The target is a Fusobacterium bis(5'-nucleosyl)-tetraphosphatase (symmetrical): MFEKLRCEVQKRVTPKRYTHILGVEEKAVELGKKYQADENKLRIAAILHDVAKSMQVDELEKICRENFSAELTEEDLKITEILHGFVGSIIARKEFGIDDTEILDAIKYHTIGKKGLSIVGRIIYIADGIEKNRDYPGVEYLREMTNKDLNQGIICEIDHKEEYLKSVGGKLHKNTLEMKNWLEQLKVGGTR

The starting design is a 64-residue minibinder with four helices: MTPDEIRAAMEEYRRTSDPELRRELAEAMFEAAEALGGPPLTKALTMQSAQRGNRDLAEALRDI

Predicted starting complex, target first:
């Protein structure tokens, strides 16, 4: 099952993207064992999360206007980094028969996050940035934080983004900010 | 690039319609973001460039 899924995705993305996808799957399974999340859901979500990455901007926008016009703003519709996750969830459902909402939401929101995202979705979100092929300043710290506490790893990653965005005159996407606020409200400081 | 230089580059990117200058600014900002913190930061940068000309920046980031 998973080998067939990987082969189909490999046909749709660049070799570099495929290497990243395999890294995300491996990292997601590792985190899933630590945090007792469903391995099959994690593998499917990881394999499919970038399935729409190589699609043309106009096609991504058209699909998102047809399927997500109530959710996505006109500003969102111009950002392919947002759109490929949303379109990837459509492809997962329609072409790969995935109807599990945790899997679909993990794909859909993997770049911007979502308040209330399942543990599957949270693992995919952070694995995208810390998988073994990532090599950038601070990645080992994010890996360490994520290994200690999944939600704190995610908050740390978002804080790093927010600090950078402030320095360039930008701000977090609304979904990303709402997810951080939600995770901060969860009781993580009381490690009883 | 310093934080002030990145900010100035983003402002000029938003103002100019010169395709070559937009590409040069996008590539410089992408390289700076990647050097600072890799894909988390380059993805964050891409989401800031949602104005009409963001396609040049998005194409520079396409294979990341």
């Amino acid at each position: 099952m998973f080998e067939k899924l990987r082969c189909e995705v490999q046909k749709r993305v660049t070799p570099k993207r495929y290497t990243h996808i395999l890294g995300v799957e491996e990292k997601a399974v590792e985190l899933g064992k630590k945090y007792q999340a469903d391995e099959n859901k994690l593998r499917i979500a990881a394999i499919l999360h970038d399935v729409a990455k190589s699609m043309q901007v106009d096609e991504l926008e058209k699909i998102c206007r047809e399927n997500f016009s109530a959710e996505l703003t006109e500003e969102d519709l111009k950002i392919t980094e947002i759109l490929h996750g949303f379109v990837g969830s459509i492809i997962a459902r329609k072409e790969f028969g995935i109807d599990d909402t945790e899997i679909l939401d993990a794909i859909k929101y993997h770049t911007i996050g979502k308040k209330g995202l399942s543990i599957v979705g949270r693992i995919i979100y952070i694995a995208d940035g810390i998988e073994k092929n990532r090599d950038y300043p601070g990645v080992e710290y994010l890996r360490e934080m994520t290994n200690k506490d999944l939600n704190q790893g995610i908050i740390c990653e978002i804080d790093h983004k927010e600090e950078y965005l402030k320095s360039v005159g930008g701000k977090l996407h609304k979904n990303t900010l709402e997810m951080k606020n939600w995770l901060e409200q969860l009781k993580v400081g009381g490690t009883r | 690039m310093t934080p002030d230089e990145i900010r100035a580059a983003m402002e000029e990117y938003r103002r100019t319609s010169d395709p070559e200058l937009r590409r040069e600014l996008a590539e410089a900002m992408f390289e700076a973001a990647e050097a600072l913190g890799g894909p988390p930061l380059t993805k964050a940068l891409t989401m800031q460039s949602a104005q009409r000309g963001n396609r040049d920046l998005a194409e520079a980031l396409r294979d990341i």

The site runs from the target helix bearing Lys161, Tyr164, Leu165 and Val168, past charged Asp128 and Arg134, to Ile79 and Val57. Binder helix 3 makes most of the contacts. All structures and outcomes here are computed predictions, untested by experiment.

The first mutant changes binder Leu41 to Gln, Met47 to Leu and Asp63 to Tyr. Leu41 rests on target His160 and Tyr164, Met47 on target Ile79, Glu81, Thr111 and Ile112, and Asp63 grazes target Arg17. When these enter the starting design, predicted binding declines sharply, so they are dropped. No reliable pose emerges, and the blame cannot be divided.

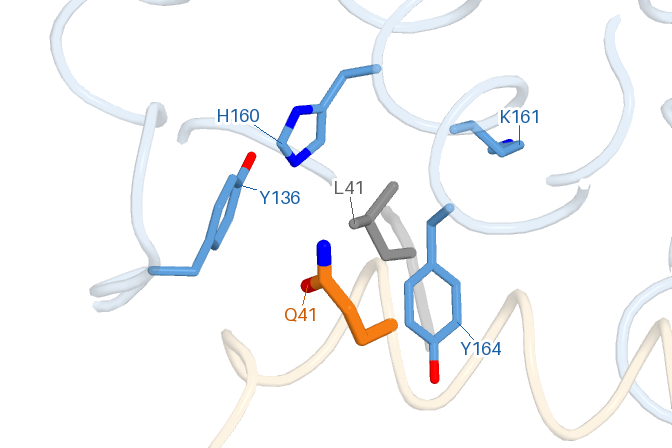
Binder Leu41 (gray) to Gln (orange), with target Tyr136, His160, Lys161 and Tyr164 in blue. These views use one predicted model apiece and draw its polar contacts as dashes; only those that persist from model to model count as bonds in the text.

Next is Ala33 to Gly in binder helix 2, where the alanine touches target Tyr164. With glycine in place, the binder is predicted to fall far short of the start, and its placement is uncertain. Glycine probably costs both a methyl contact and helix stability.

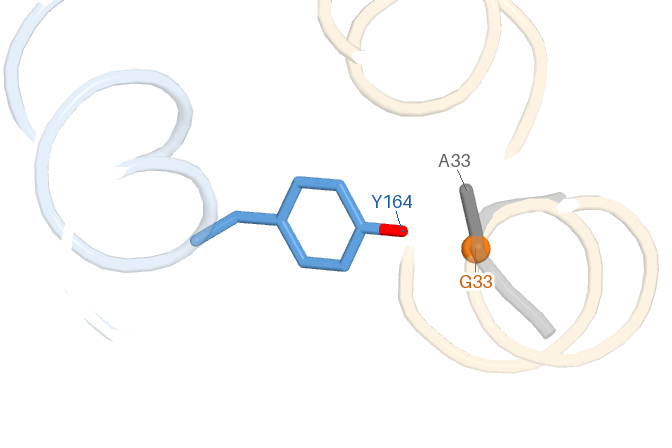
Binder Ala33 to Gly, with target Tyr164.

Now take binder Pro39 to Gly, Thr46 to Ala and Gln48 to Tyr. Loop residue Pro39 meets target Arg134 and Tyr136. In helix 3, Thr46 brushes target Glu81, while Gln48 touches target Leu165 and Gly170 and hydrogen-bonds to the Lys171 backbone. The computed verdict: probable improvement, and all three carry forward. Tyr48 covers target Leu165 and Val168 through Gly170, hydrogen-bonding to the Val168 and Gly169 backbone, and binder Gly38 gains a backbone hydrogen bond to target Arg134. A flat ring may suit this glycine-rich turn, though its contribution is not isolated.

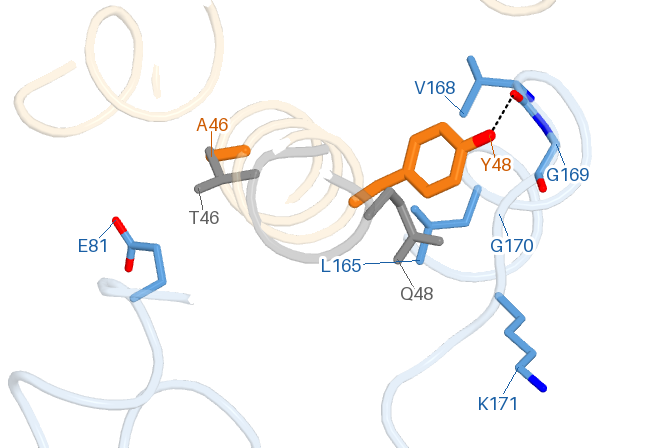
Binder Gln48 to Tyr and Thr46 to Ala, with target Glu81, Leu165 and Val168 through Lys171.

Another mutant combines binder Gly37 to Ser, Lys43 to Arg and Tyr48 to Arg. Gly37 skims target Tyr136, Lys43 pairs with target Asp128 near Arg134, and Tyr48 covers the turn. The predicted affinity trails the best design so far by a wide margin, with no dependable pose. Losing the ring is one possible cause.

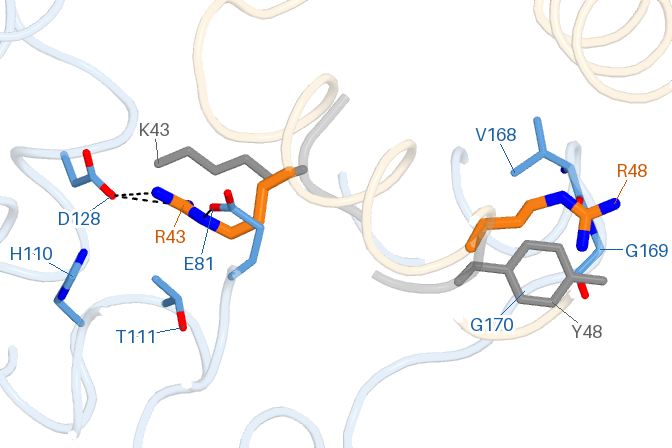
Binder Tyr48 to Arg and Lys43 to Arg, with target Glu81, Asp128 and Val168 through Gly170.

Binder Leu36 leans on target Tyr164, while terminal Ile64 only grazes target Lys16, Arg17 and Arg134. If we introduce Leu36 to Asp and Ile64 to Ser, we can expect much looser binding. The pose is unresolved, but a carboxylate is plausibly a poor substitute for leucine against an aromatic ring.

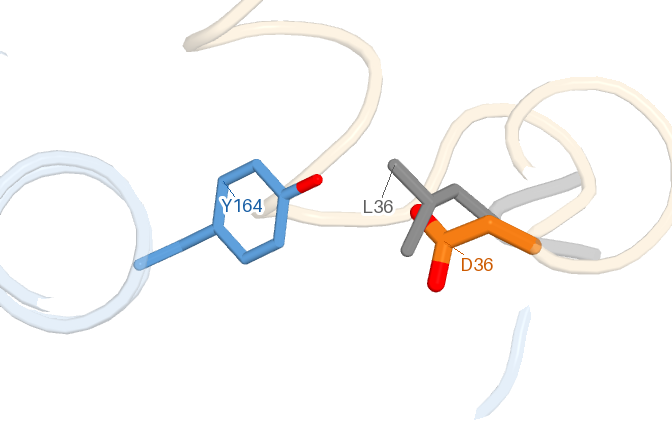
Binder Leu36 to Asp, drawn on the earlier design's pose, with target Tyr164.

Then come binder Leu41 to Met and Arg62 to Leu. Leu41 contacts target His160, Lys161 and Tyr164; Arg62, in helix 4, touches target Thr80 and hydrogen-bonds to the Lys53 and Met55 backbone. When both go in, modelled binding declines steeply. Met41 keeps the same partners, but Leu62 merely brushes target Glu81, so the lost hydrogen bonds are a reasonable suspect.

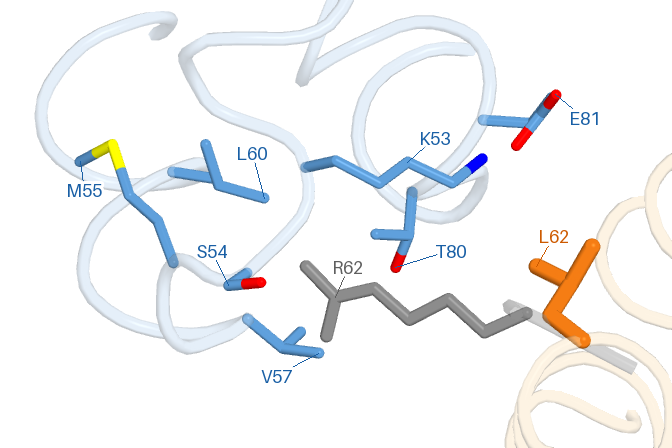
Binder Arg62 to Leu, with target Lys53, Met55, Thr80 and Glu81.

In binder helix 1, consider Ile6 to Asn and Arg7 to Glu. Both originals touch target Val168, and Arg7 hydrogen-bonds to the target's Lys166 and Ser167 backbone. With these changes, the modelled binder greatly underperforms the best design so far. Asn6 still reaches target Val168, but Glu7 has no lasting contact. The exposed carbonyls at that target helix's end probably prefer a positive donor to an acid.

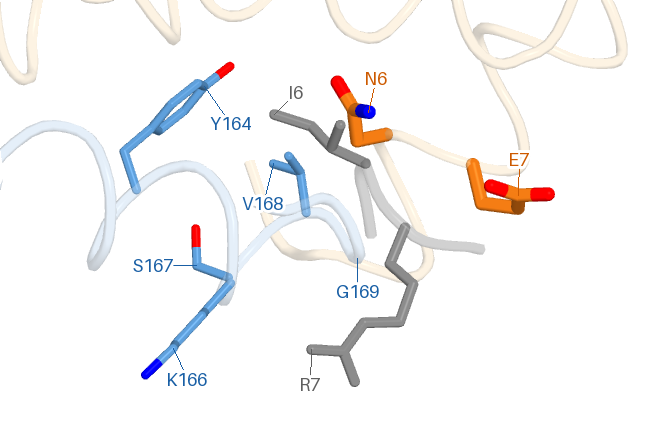
Binder Arg7 to Glu and Ile6 to Asn, with target Lys166, Ser167 and Val168.

The next pair is binder Met10 to Thr and Lys43 to Gln. Met10 has no regular target partner, while Lys43 forms a salt bridge with target Asp128 close to positive Arg134. The prediction: probable improvement, and both are kept. Gln43 hydrogen-bonds to target Lys161, and Thr10 stays out of contact. Relief of charge repulsion may outweigh the lost salt bridge, although Thr10 could contribute indirectly.

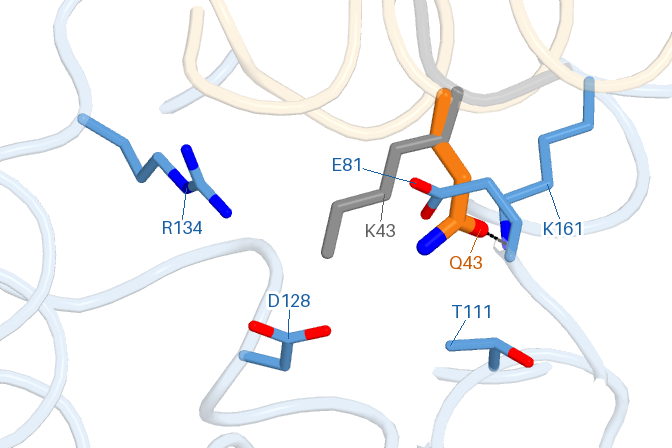
Binder Lys43 to Gln, with target Asp128, Arg134 and Lys161.

Now change binder Leu36 to Ser, Met47 to Gln and Tyr48 to Phe. On the target, the originals touch Tyr164; Ile79, Glu81 and Ile82; and Val168 and Gly170, respectively. The computed affinity lags far behind the best design so far. Ser36 leaves target Tyr164, Gln47 shifts toward target Lys171 and His173, and Phe48 stays on the turn without a hydrogen bond. Lost nonpolar packing and the missing hydroxyl could both matter.

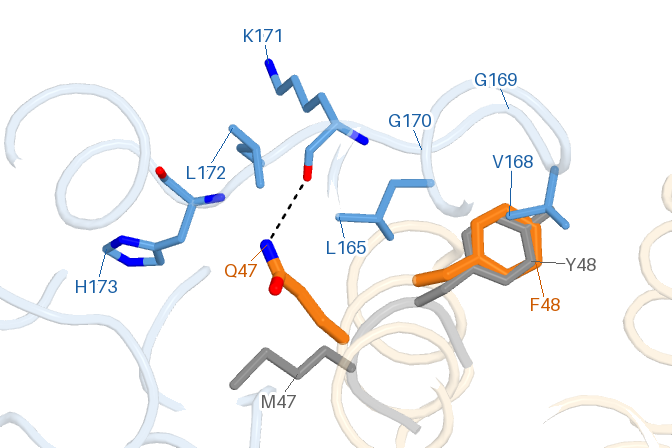
Binder Met47 to Gln and Tyr48 to Phe, with target Val168 through His173.

Binder Ser49, in helix 3, makes no persistent target contact. If we introduce Ser49 to Leu, we can expect tighter binding, so it carries forward. Leu49 has no steady partner on the target either, though binder Gln43 now reaches target Thr111. The contacts hardly explain the gain; leucine may stabilize the helix.

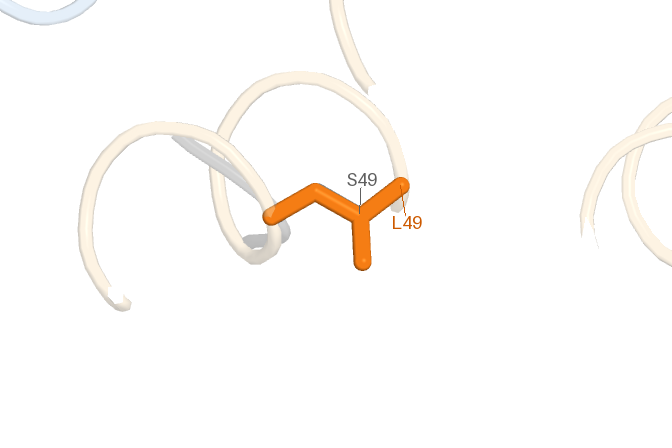
Binder Ser49 to Leu, with no target residue near enough to draw.

Next are binder Pro3 to Met, Glu59 to Trp and Asp63 to His. Pro3 touches target Ser167, Glu59 lies against target Val57, and Asp63 skims target Thr14, Lys16 and Arg17. When these are added, predicted binding drops heavily. Yet Met3 also reaches target Tyr164 and Val168, and Trp59 takes over binder Arg62's hydrogen bond to the target Met55 backbone. Displacing that arginine may hurt, but the contacts give no clear explanation.

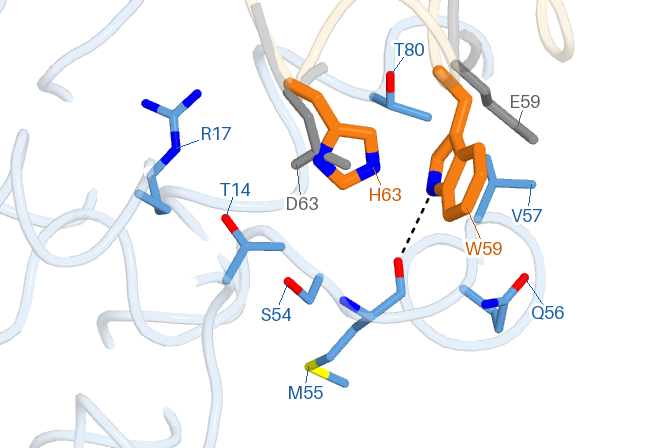
Binder Glu59 to Trp and Asp63 to His, with target Arg17, Met55, Gln56 and Val57.

Binder Arg55 touches target Val57 and forms a salt bridge with target Glu61, while binder Ile64 grazes target Lys16 and Arg17. With Arg55 to Asn and Ile64 to Asp in place, the binder is predicted to underperform the best design so far. Both new residues make only glancing contact, so the missing salt bridge is a likely contributor.

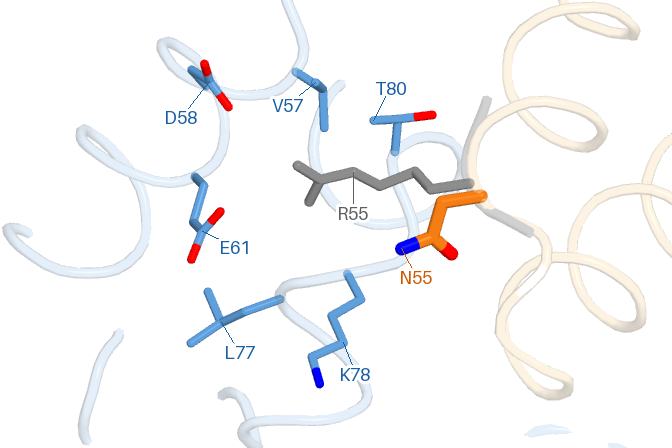
Binder Arg55 to Asn, with target Val57, Glu61 and Lys78.

A related mutant joins binder Arg55 to Asn with Leu36 to Val and Gln51 to Tyr. Arg55 has the partners just described, Leu36 meets target Tyr164, and Gln51 brushes target Glu75 and Ile79. The modelled result: probable impairment, and a large one. Val36 keeps its partner, Tyr51 settles against target Glu75, and Asn55 hydrogen-bonds to the target Lys78 backbone. These may not make up for the lost charge pair and the shorter side chain at 36.

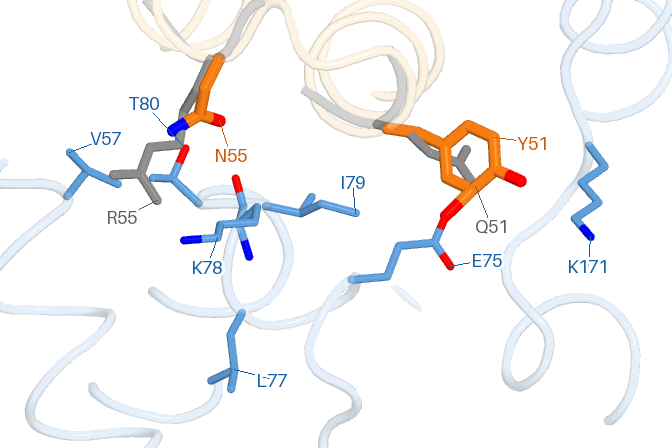
Binder Arg55 to Asn and Gln51 to Tyr, with target Glu75, Lys78 and Ile79.

Consider binder Leu41 to Trp, Met47 to Phe and Glu59 to Asn. Leu41 sits on target Lys161 and Tyr164, Met47 on target Ile79, Glu81 and Ile82, and Glu59 on target Val57. The expected affinity falls far below that of the best design so far. Trp41 reaches target His160, Phe47 adds target Ile112, and Asn59 hydrogen-bonds to target Thr80, but binder Gly38 and Gln43 lose contacts. The bulky rings may disturb how helix 3 sits.

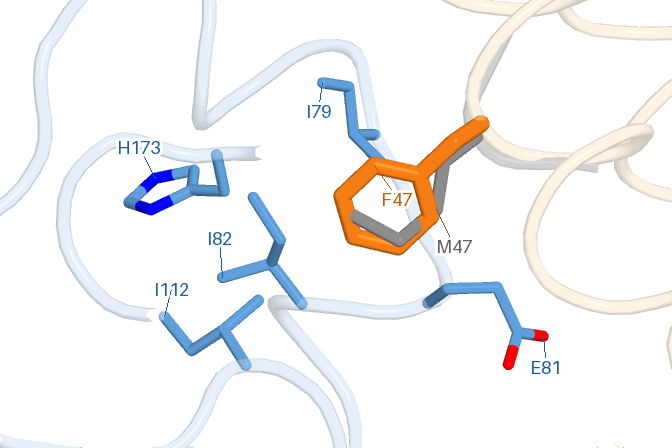
Binder Met47 to Phe, with target Ile79, Glu81, Ile82 and Ile112.

Now try binder Pro40 to Val, Glu59 to Ile and Arg62 to Leu. Pro40 nestles against target Tyr136 and Glu157, Glu59 touches target Val57, and Arg62 hydrogen-bonds with target Arg17 and Met55. If we make these changes, we can expect much weaker binding. Val40 trades target Tyr136 for Gly129, Ile59 keeps its partner, and Leu62 rests on target Glu81 without either hydrogen bond. Losing arginine may again be costly, as may removing proline from the start of helix 3.

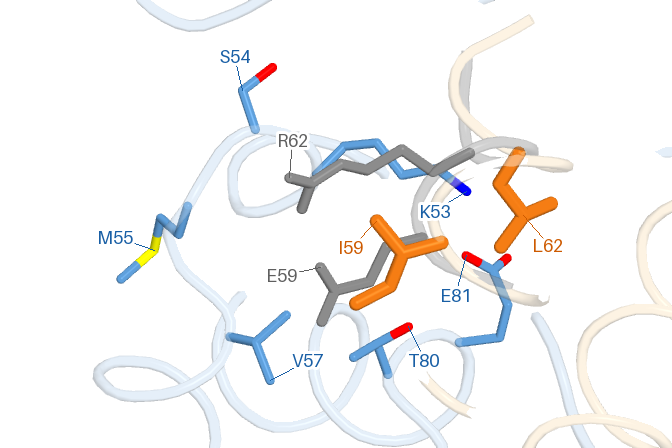
Binder Arg62 to Leu and Glu59 to Ile, with target Met55, Val57 and Glu81.

The overall best carries Met10 to Thr, Pro39 to Gly, Lys43 to Gln, Thr46 to Ala, Gln48 to Tyr and Ser49 to Leu. It has a confidently modelled interface and is predicted to bind far better than the start: MTPDEIRAATEEYRRTSDPELRRELAEAMFEAAEALGGGPLTQALAMYLAQRGNRDLAEALRDI

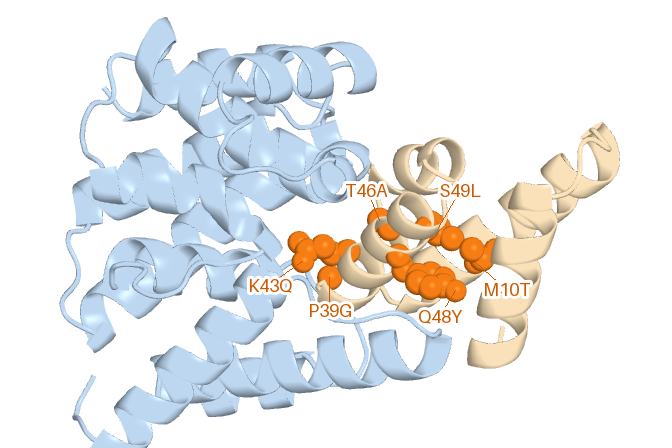
The final complex, with the target pale blue, the binder pale orange and changed side chains as orange spheres.

For this target, the predictions favor modest nonpolar side chains at binder 36, 41 and 44 against the target's Tyr164 helix, proline at 40, and methionine at 47 beside target Ile79. They favor tyrosine at binder 48, offering both a ring and a hydrogen bond, and neutral glutamine at 43. Binder arginines 7 and 62 engage target backbone, while Arg55 pairs with target Glu61.

Only binder Ala33 and Leu49 are backed by single changes, so the other preferences are less certain. The predictions argue against glycine at 33, polar residues at 36, large rings at 41 and 47 together, and giving up those arginines, even when a mutant gains contacts elsewhere.